How does an antibody hold on to a surface where charged and polar side chains surround only a few nonpolar ones? That was the problem posed by this site, a patch of strands and loops on a bacterial 2Fe-2S ferredoxin-type domain-containing protein. Burying polar groups strips away their water, a cost that well-placed partners must repay.

Target sequence: MDQAAKIKLHISGKTYEIECDPDETVLEAALRQDIDAPYSCMSGTCNACQAKVVAGKVEMETCEALTPEEVESGECLTCQAHPTTNSIELRYPI

Starting antibody Fv: VH: EVHLLESGGNLVQPGGSLRLSCAASGFTIGDYQMSWVRQAPGKGLEWVSGVAANSDDTDYADAVKGRFTITRDNSKNTLYLQMNSLRAEDTAIYYCAKWRFFFSDPNPASWGQGTLVTVSS VL: DIQMTQSPSSLSASVGDRVTITCQASQDIYNFLAWYQQKPGKAPELRIYDADNLHTGVPSRFSGSGSGTDFTFTISSLQPEDIATYYCQQYLDNPLTFGPGTKVDIK

Modelled complex:
């Protein structure tokens, strides 16, 4: 929230540990640190940046590209997501 | 209908090379994580190699690193496994598999029928 | 690497019996676990994904449960067509790893 969060990302079987500043999204933090995280629109209108939160919590500015079932299962749009816990862990579908 | 068809399995001598193909239909292979999985006679399943969805990022089991190369040709909707420096322990049925494990995916994992590679003197 | 174990290595049971197979991961894999059925001479077929989701078209006698490191696969009433070897598989991280398999026979 007021400090950088620790993020563990699982993408195509590889694991990355990064920090996400309070004012950036999960996707922005990943790209800033040279992680090839998937994305397309960056506006929340497509699901290219979709991942599942398996530990910790996030909040999203918009989740229009996700069904309610997907949100309830822990899925998020990483281009819209900000950590709300000190650490989070995400698994991408790819 | 999702379908995967492996080919190219053969009898080969130790130290030899072989190229396996997996022709895919009913889906676009670039959209999925694609893998080769092998099964030695009477043994369990062993993941060999994979290529990421929507990228050319690849990975390999330790047993095959430096000897095997996975490639994907999206224009032919075909996955390949180039196998060099073959050893007796590479003898197996090689399966092509696709996966995308998400809540709404109707086919989260599909396998071909396999192609037999025998490495013997 | 994430090691997967299975128990038992084999079993024989009568038609109608409840069959239970367990799988353990060497570290937390959350619910990123699949169960496959492999009949002799055939490719593996998905039965359960995300630990407890029944794949489309799979009979309701099959079920999965568990999360974290301990997982269970159950056939509530064994049928003759269920003769197969069953494998668990984690898909959290590469190398994707399988359990050693459980051979299920009819007595």

Residues were numbered sequentially along each chain, not by an antibody convention. All structures and shifts in binding were computed, and none was checked by experiment. Each candidate was compared with its parent sequence, the best design up to that point.

## Candidate 1

The heavy-chain R100Y+S104N plus light-chain D93S form was predicted to grip the target less tightly. Light-chain D93 had hydrogen-bonded to target H10 and T15, while heavy-chain R100 had grazed target P93 and heavy-chain S104 had no lasting partner. The variant could not be placed reliably, so the cause stayed open.

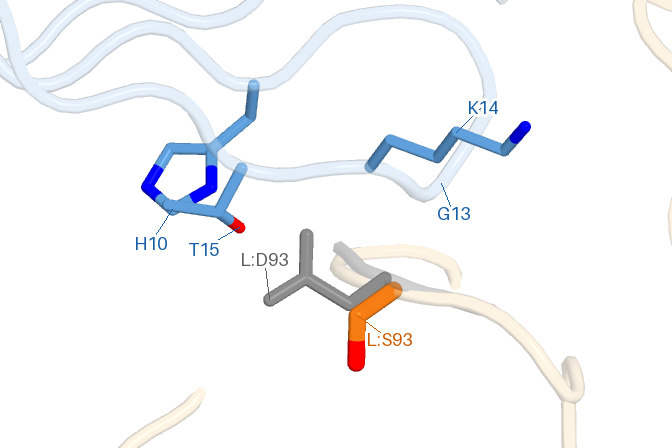
Light-chain D93S near target H10 and T15, with the old side chain gray, the new one orange and target residues blue. The close-ups each come from a single predicted structure, whose polar contacts are dashed; the discussion ignores those that don't recur across predictions.

## Candidate 2

With heavy-chain A53M plus light-chain L92Q+N94Q, predicted affinity fell sharply. Heavy-chain A53 had rested against target I94 and light-chain L92 against target H10, while light-chain N94 had shared a backbone hydrogen bond with target G13. No dependable structure emerged, but the longer methionine and glutamine side chains may have crowded these close contacts.

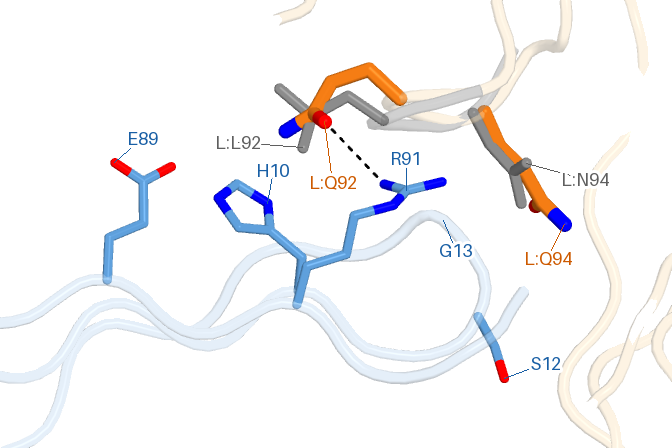
Light-chain L92Q+N94Q beside target H10, S12 and G13.

## Candidate 3

Calculations indicated that heavy-chain F102Y+F103H plus light-chain L92T strongly disfavored complex formation. Heavy-chain F102 had lain against target Q50 and P93, with heavy-chain F103 just reaching target E75. All three replacements added polarity, which plausibly made burial costlier, although their positions were uncertain.

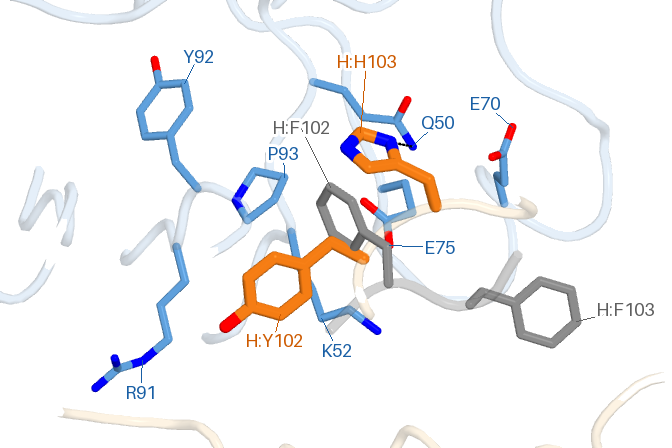
Heavy-chain F102Y+F103H with target Q50, E75 and P93.

## Candidate 4

Once heavy-chain F102E plus light-chain F32M+L92I were made, the antibody was expected to bind worse. The changes removed aromatic rings that had covered target Q50 and P93 (heavy-chain F102) and target V54 and R91 (light-chain F32). The new arrangement was unresolved, but glutamate seemed a poor partner for a nonpolar proline ring.

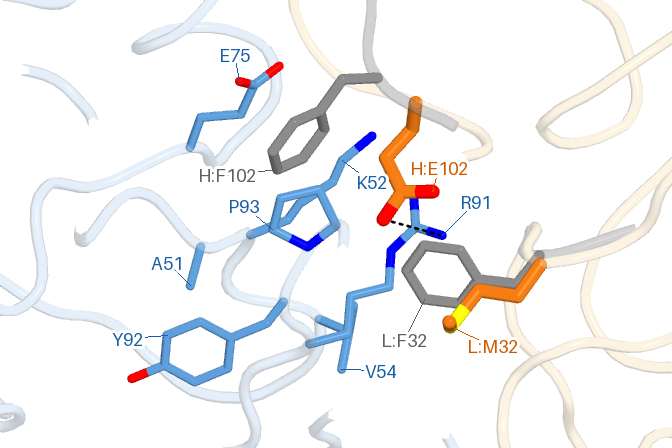
Heavy-chain F102E and light-chain F32M among target V54, R91 and P93.

## Candidate 5

After heavy-chain D57G plus light-chain D50G, computed affinity decreased greatly. Heavy-chain D57 had only brushed target K14, and light-chain D50 had made no persistent contact. Such sparse contacts did not explain the loss, and no clear binding mode was found. Lost negative charge or floppier loops may have contributed.

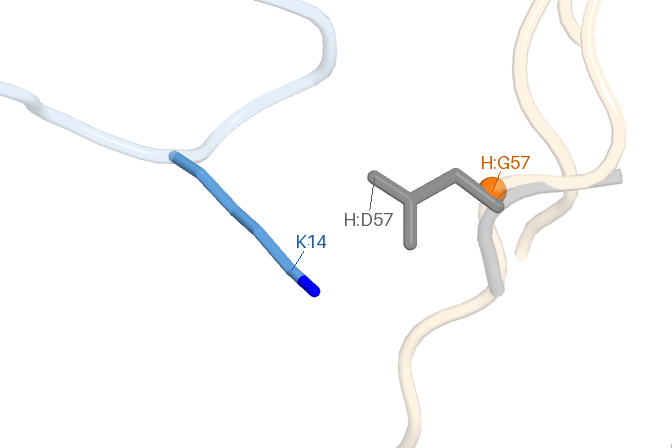
Heavy-chain D57G near target K14, with the variant laid onto the parent's pose.

## Candidate 6

For the heavy-chain F101Y plus light-chain L92Y variant, modelled affinity declined. Heavy-chain F101, at the edge of target P93, gained only a hydroxyl. Light-chain L92 became a bulky ring where it had met target H10, so crowding was a reasonable suspicion, though there was no trustworthy geometry to test it.

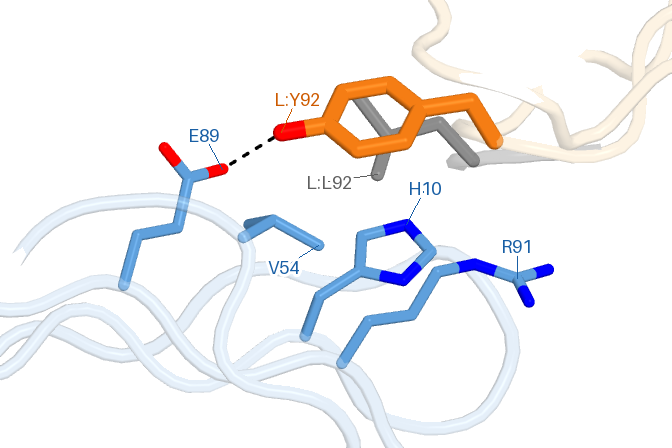
Light-chain L92Y with target H10, E89 and R91.

## Candidate 7

The heavy-chain D59Y+S104Y form was predicted to hold the target far less tightly. Heavy-chain D59 had leaned on target K14, an acid beside a base, whereas heavy-chain S104 had been unengaged. The tyrosines removed that charge match and added bulk. Either could have mattered, as the complex was poorly defined.

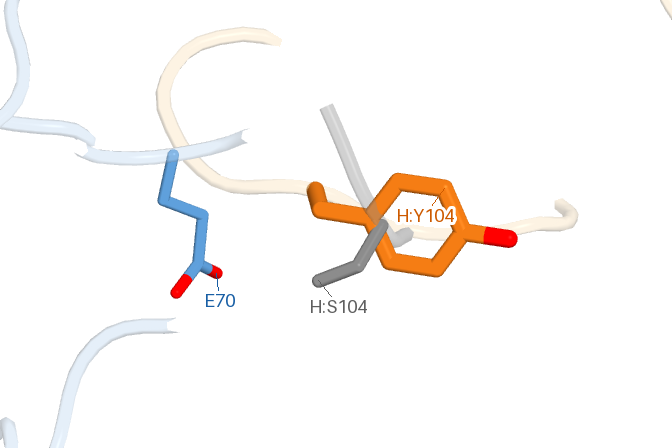
Heavy-chain S104Y near target E70, superimposed on the parent's pose.

## Candidate 8

With heavy-chain A52L+T58Y plus light-chain D93S, computed affinity fell steeply. Heavy-chain A52 and T58 had lightly touched target S12 and K14, respectively, and perhaps lacked room to grow. The light-chain partner of target H10 and T15 changed too, and no convincing structure separated these effects. The starting design remained the parent sequence.

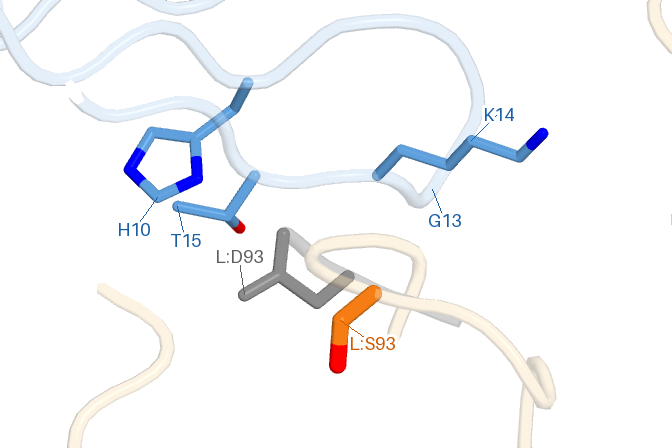
Light-chain D93S alongside target H10, G13, K14 and T15.

## Candidate 9

Calculations indicated that heavy-chain F101Y+F103P plus light-chain N31S favored complex formation. Heavy-chain Y101 formed a backbone-to-backbone hydrogen bond with target P93, which phenylalanine had only grazed, and heavy-chain P103 settled against target E75. Light-chain S31 stayed marginal to target K52, while the unchanged light-chain Y91 gained packing against target R91.

Because the new bond used the backbone, reshaping of the loop, perhaps by proline, seemed a likelier cause than the tyrosine hydroxyl. All three changes were carried forward.

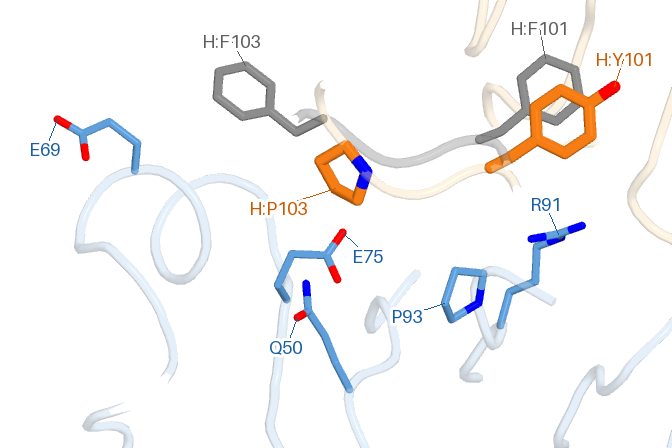
Heavy-chain F101Y+F103P with target Q50, E75 and P93.

## Candidate 10

When heavy-chain D31P plus light-chain D93G were introduced, the antibody was expected to bind much worse. Heavy-chain D31 had scarcely reached target I94, while light-chain D93 had bonded to target H10 and T15. Proline restricts a backbone and glycine loosens it, so either loop might have changed shape, but the model was too uncertain to tell.

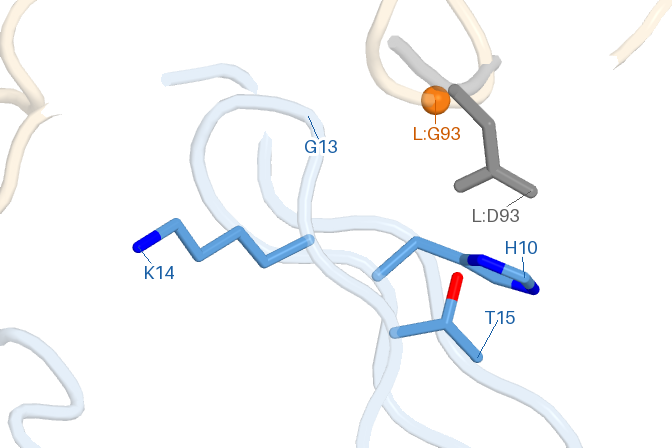
Light-chain D93G facing target H10 and T15.

## Candidate 11

Following heavy-chain Q33K plus light-chain S31Y, predicted affinity decreased markedly. Heavy-chain Q33 had sat against target S12, and light-chain S31 had skimmed target K52. Neither new residue could be located with confidence. Lysine may have brought an unpaired charge into a spot suited to a neutral amide.

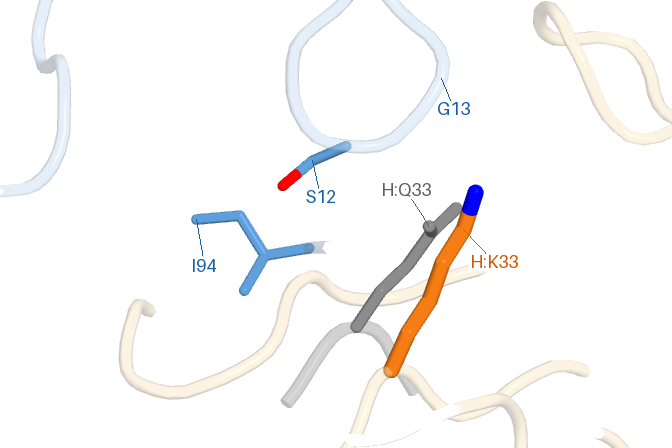
Heavy-chain Q33K near target S12, G13 and I94.

## Candidate 12

For the heavy-chain R100G plus light-chain Y91K+N94D variant, modelled affinity declined severely. Heavy-chain R100 had pressed on target P93, and light-chain Y91 and N94 had used their backbones to bond with target R91 and G13, respectively. Burying an aspartate against target G13 was one possible penalty, but without a credible structure no single change could be blamed.

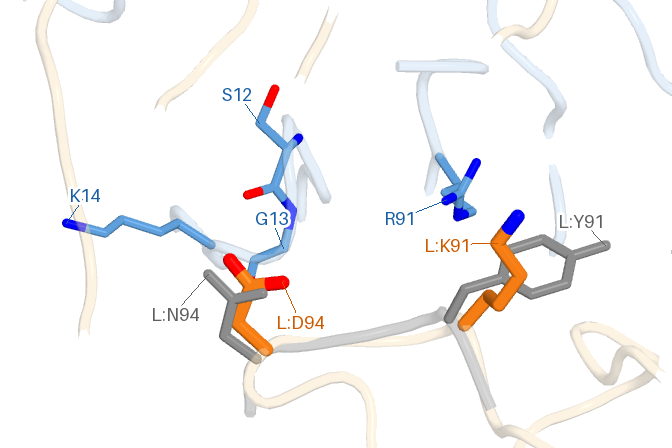
Light-chain Y91K+N94D near target G13 and R91, overlaid on the parent's pose.

## Candidate 13

The heavy-chain A53M+D57Y plus light-chain L92Y form had a far weaker predicted grip. Heavy-chain D57 had by now formed a salt bridge with target K14, which tyrosine could not preserve. Heavy-chain A53 had fitted against target S12 and I94, and light-chain L92 against target H10. Added bulk at both may have hurt too, although the binding mode was unsettled.

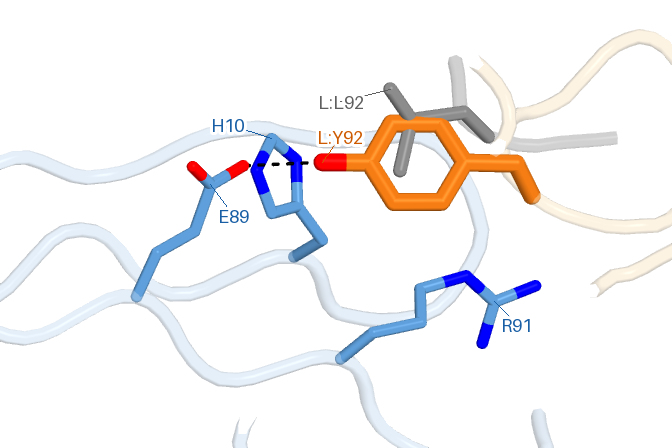
Light-chain L92Y beside target H10, E89 and R91.

## Candidate 14

With heavy-chain W99F plus light-chain Y91K, predicted affinity rose. Neither ring at heavy-chain position 99 made steady contact with the target. Light-chain K91 kept the backbone hydrogen bond to target R91 but gave up the tyrosine's packing. The contacts therefore did not explain the gain. Both changes entered the parent sequence, even though one had been part of the losing candidate 12.

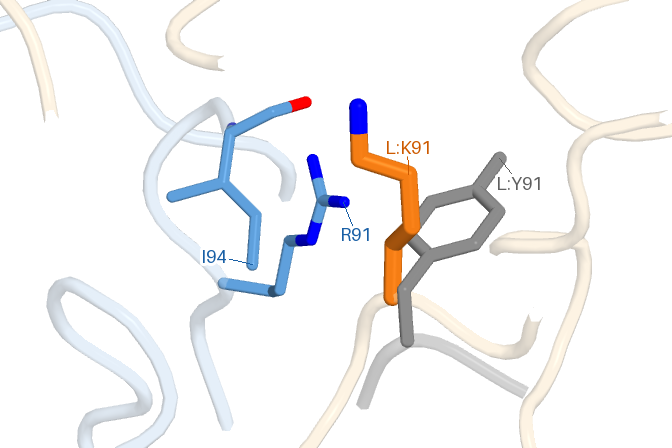
Light-chain Y91K with target R91 and I94.

## Candidate 15

Calculations indicated that light-chain K91Y+L92D+N94S strongly disfavored association. Besides restoring the tyrosine, this replaced the leucine against target H10 with an acid. It also shortened light-chain N94, which had hydrogen-bonded to the backbones of target S12 and G13. Lost packing and a disturbed bonding pattern were plausible, but the new contacts could not be established.

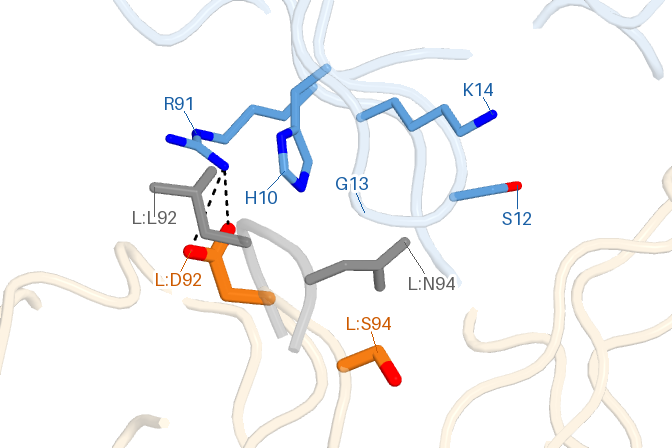
Light-chain L92D+N94S near target H10, S12 and G13.

## Candidate 16

Once heavy-chain S55Y+P103V plus light-chain D93E were made, the antibody was expected to bind far worse. Heavy-chain Y55 lay against target D36, which serine had hardly touched, and heavy-chain V103 remained peripheral, as proline had been. Light-chain E93 kept the hydrogen bond to target T15 but lost that to target H10. Covering a target acid, giving up proline's rigidity or fitting in the longer glutamate could each have been costly.

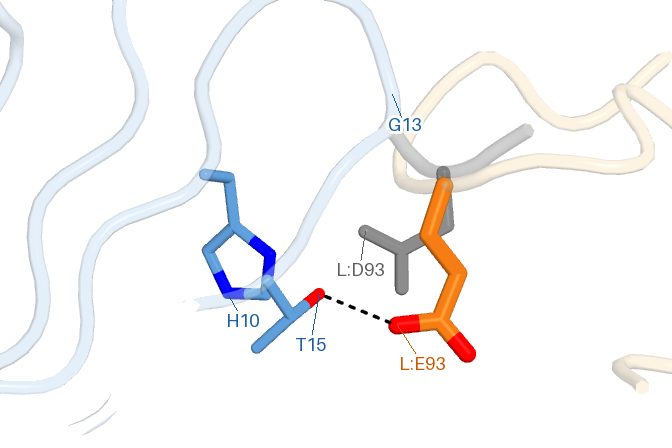
Light-chain D93E with target H10, G13 and T15.

## Candidate 17

After heavy-chain R100G plus light-chain D93T, computed affinity increased. Both positions actually lost contact: heavy-chain G100 only grazed target P93 and I94, and light-chain T93 no longer hydrogen-bonded to target H10 or T15. However, heavy-chain Y101 and P103 now closed onto target P93, which the arginine had covered. Removing that long side chain may have let the loop seat better, though neither change was tested alone. Both were carried forward.

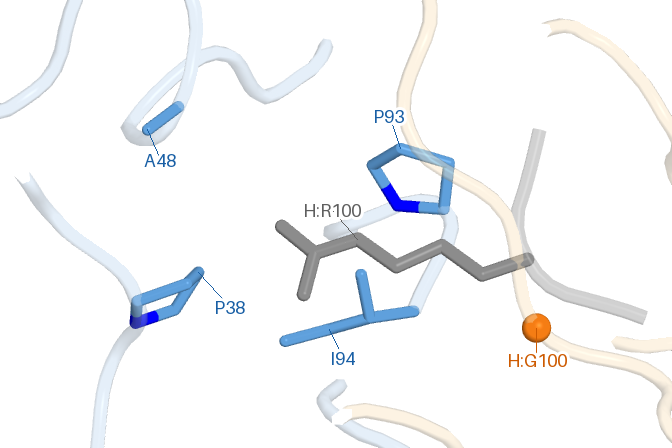
Heavy-chain R100G near target P38, A48, P93 and I94.

## Candidate 18

For the heavy-chain G100Q plus light-chain K91E+L92R variant, modelled affinity declined sharply. This happened despite new salt bridges from light-chain E91 to target R91 and from light-chain D50 to target K52. Heavy-chain Q100 took over target I94, heavy-chain F102 shifted to target P93, and heavy-chain P103 lost its hold on target Q50 and P93. Light-chain R92 also lost the leucine's packing against target H10 and R91. The disrupted packing apparently outweighed the added charge pairs.

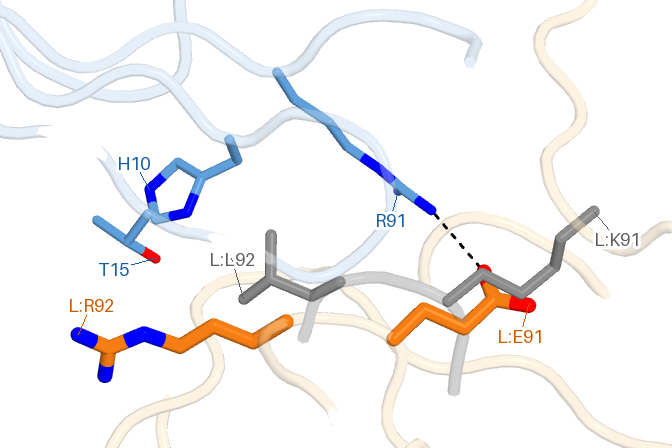
Light-chain K91E+L92R among target H10, T15 and R91.

## What the target wanted

The best design was candidate 17, predicted to bind far better than the start. It carried heavy-chain W99F+R100G+F101Y+F103P and light-chain N31S+Y91K+D93T.

Final sequence: VH: EVHLLESGGNLVQPGGSLRLSCAASGFTIGDYQMSWVRQAPGKGLEWVSGVAANSDDTDYADAVKGRFTITRDNSKNTLYLQMNSLRAEDTAIYYCAKFGYFPSDPNPASWGQGTLVTVSS VL: DIQMTQSPSSLSASVGDRVTITCQASQDIYSFLAWYQQKPGKAPELRIYDADNLHTGVPSRFSGSGSGTDFTFTISSLQPEDIATYYCQQKLTNPLTFGPGTKVDIK

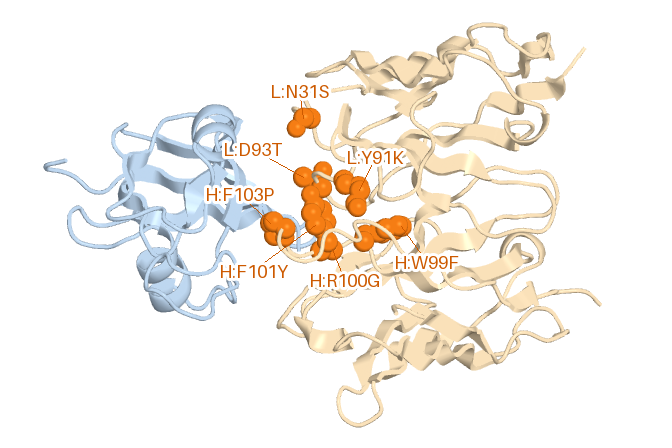
The whole final complex, with the target pale blue, the binder pale orange and side chains that differ from the start as orange spheres.

The predictions favored a heavy-chain loop with glycine at 100 followed by three rings, Y101, F102 and P103, which together covered target A48, Q50, P93 and I94. On the light chain, they favored aromatic Y30 and F32 over target V54, with the tyrosine hydrogen-bonded to target E89, and leucine at 92 against target H10 and R91. Every candidate that replaced this leucine lost ground, although always alongside other changes.

The favored polar contacts were heavy-chain acids D57 and D59 around target K14, and neutral amides, heavy-chain Q33 and light-chain N94, at the backbone of target S12 and G13. Small heavy-chain A53 bonded through its backbone to target S12, as light-chain K91 did to target R91. The hydrogen bonds of light-chain D93 were dispensable in at least one combination.

The predictions argued against combinations that added bulk at heavy-chain 53, removed the acids near target K14, introduced charge beside target S12 and G13, or made heavy-chain 102 more polar. Overall, they favored keeping close packing and backbone hydrogen bonds over trading that fit for new salt bridges.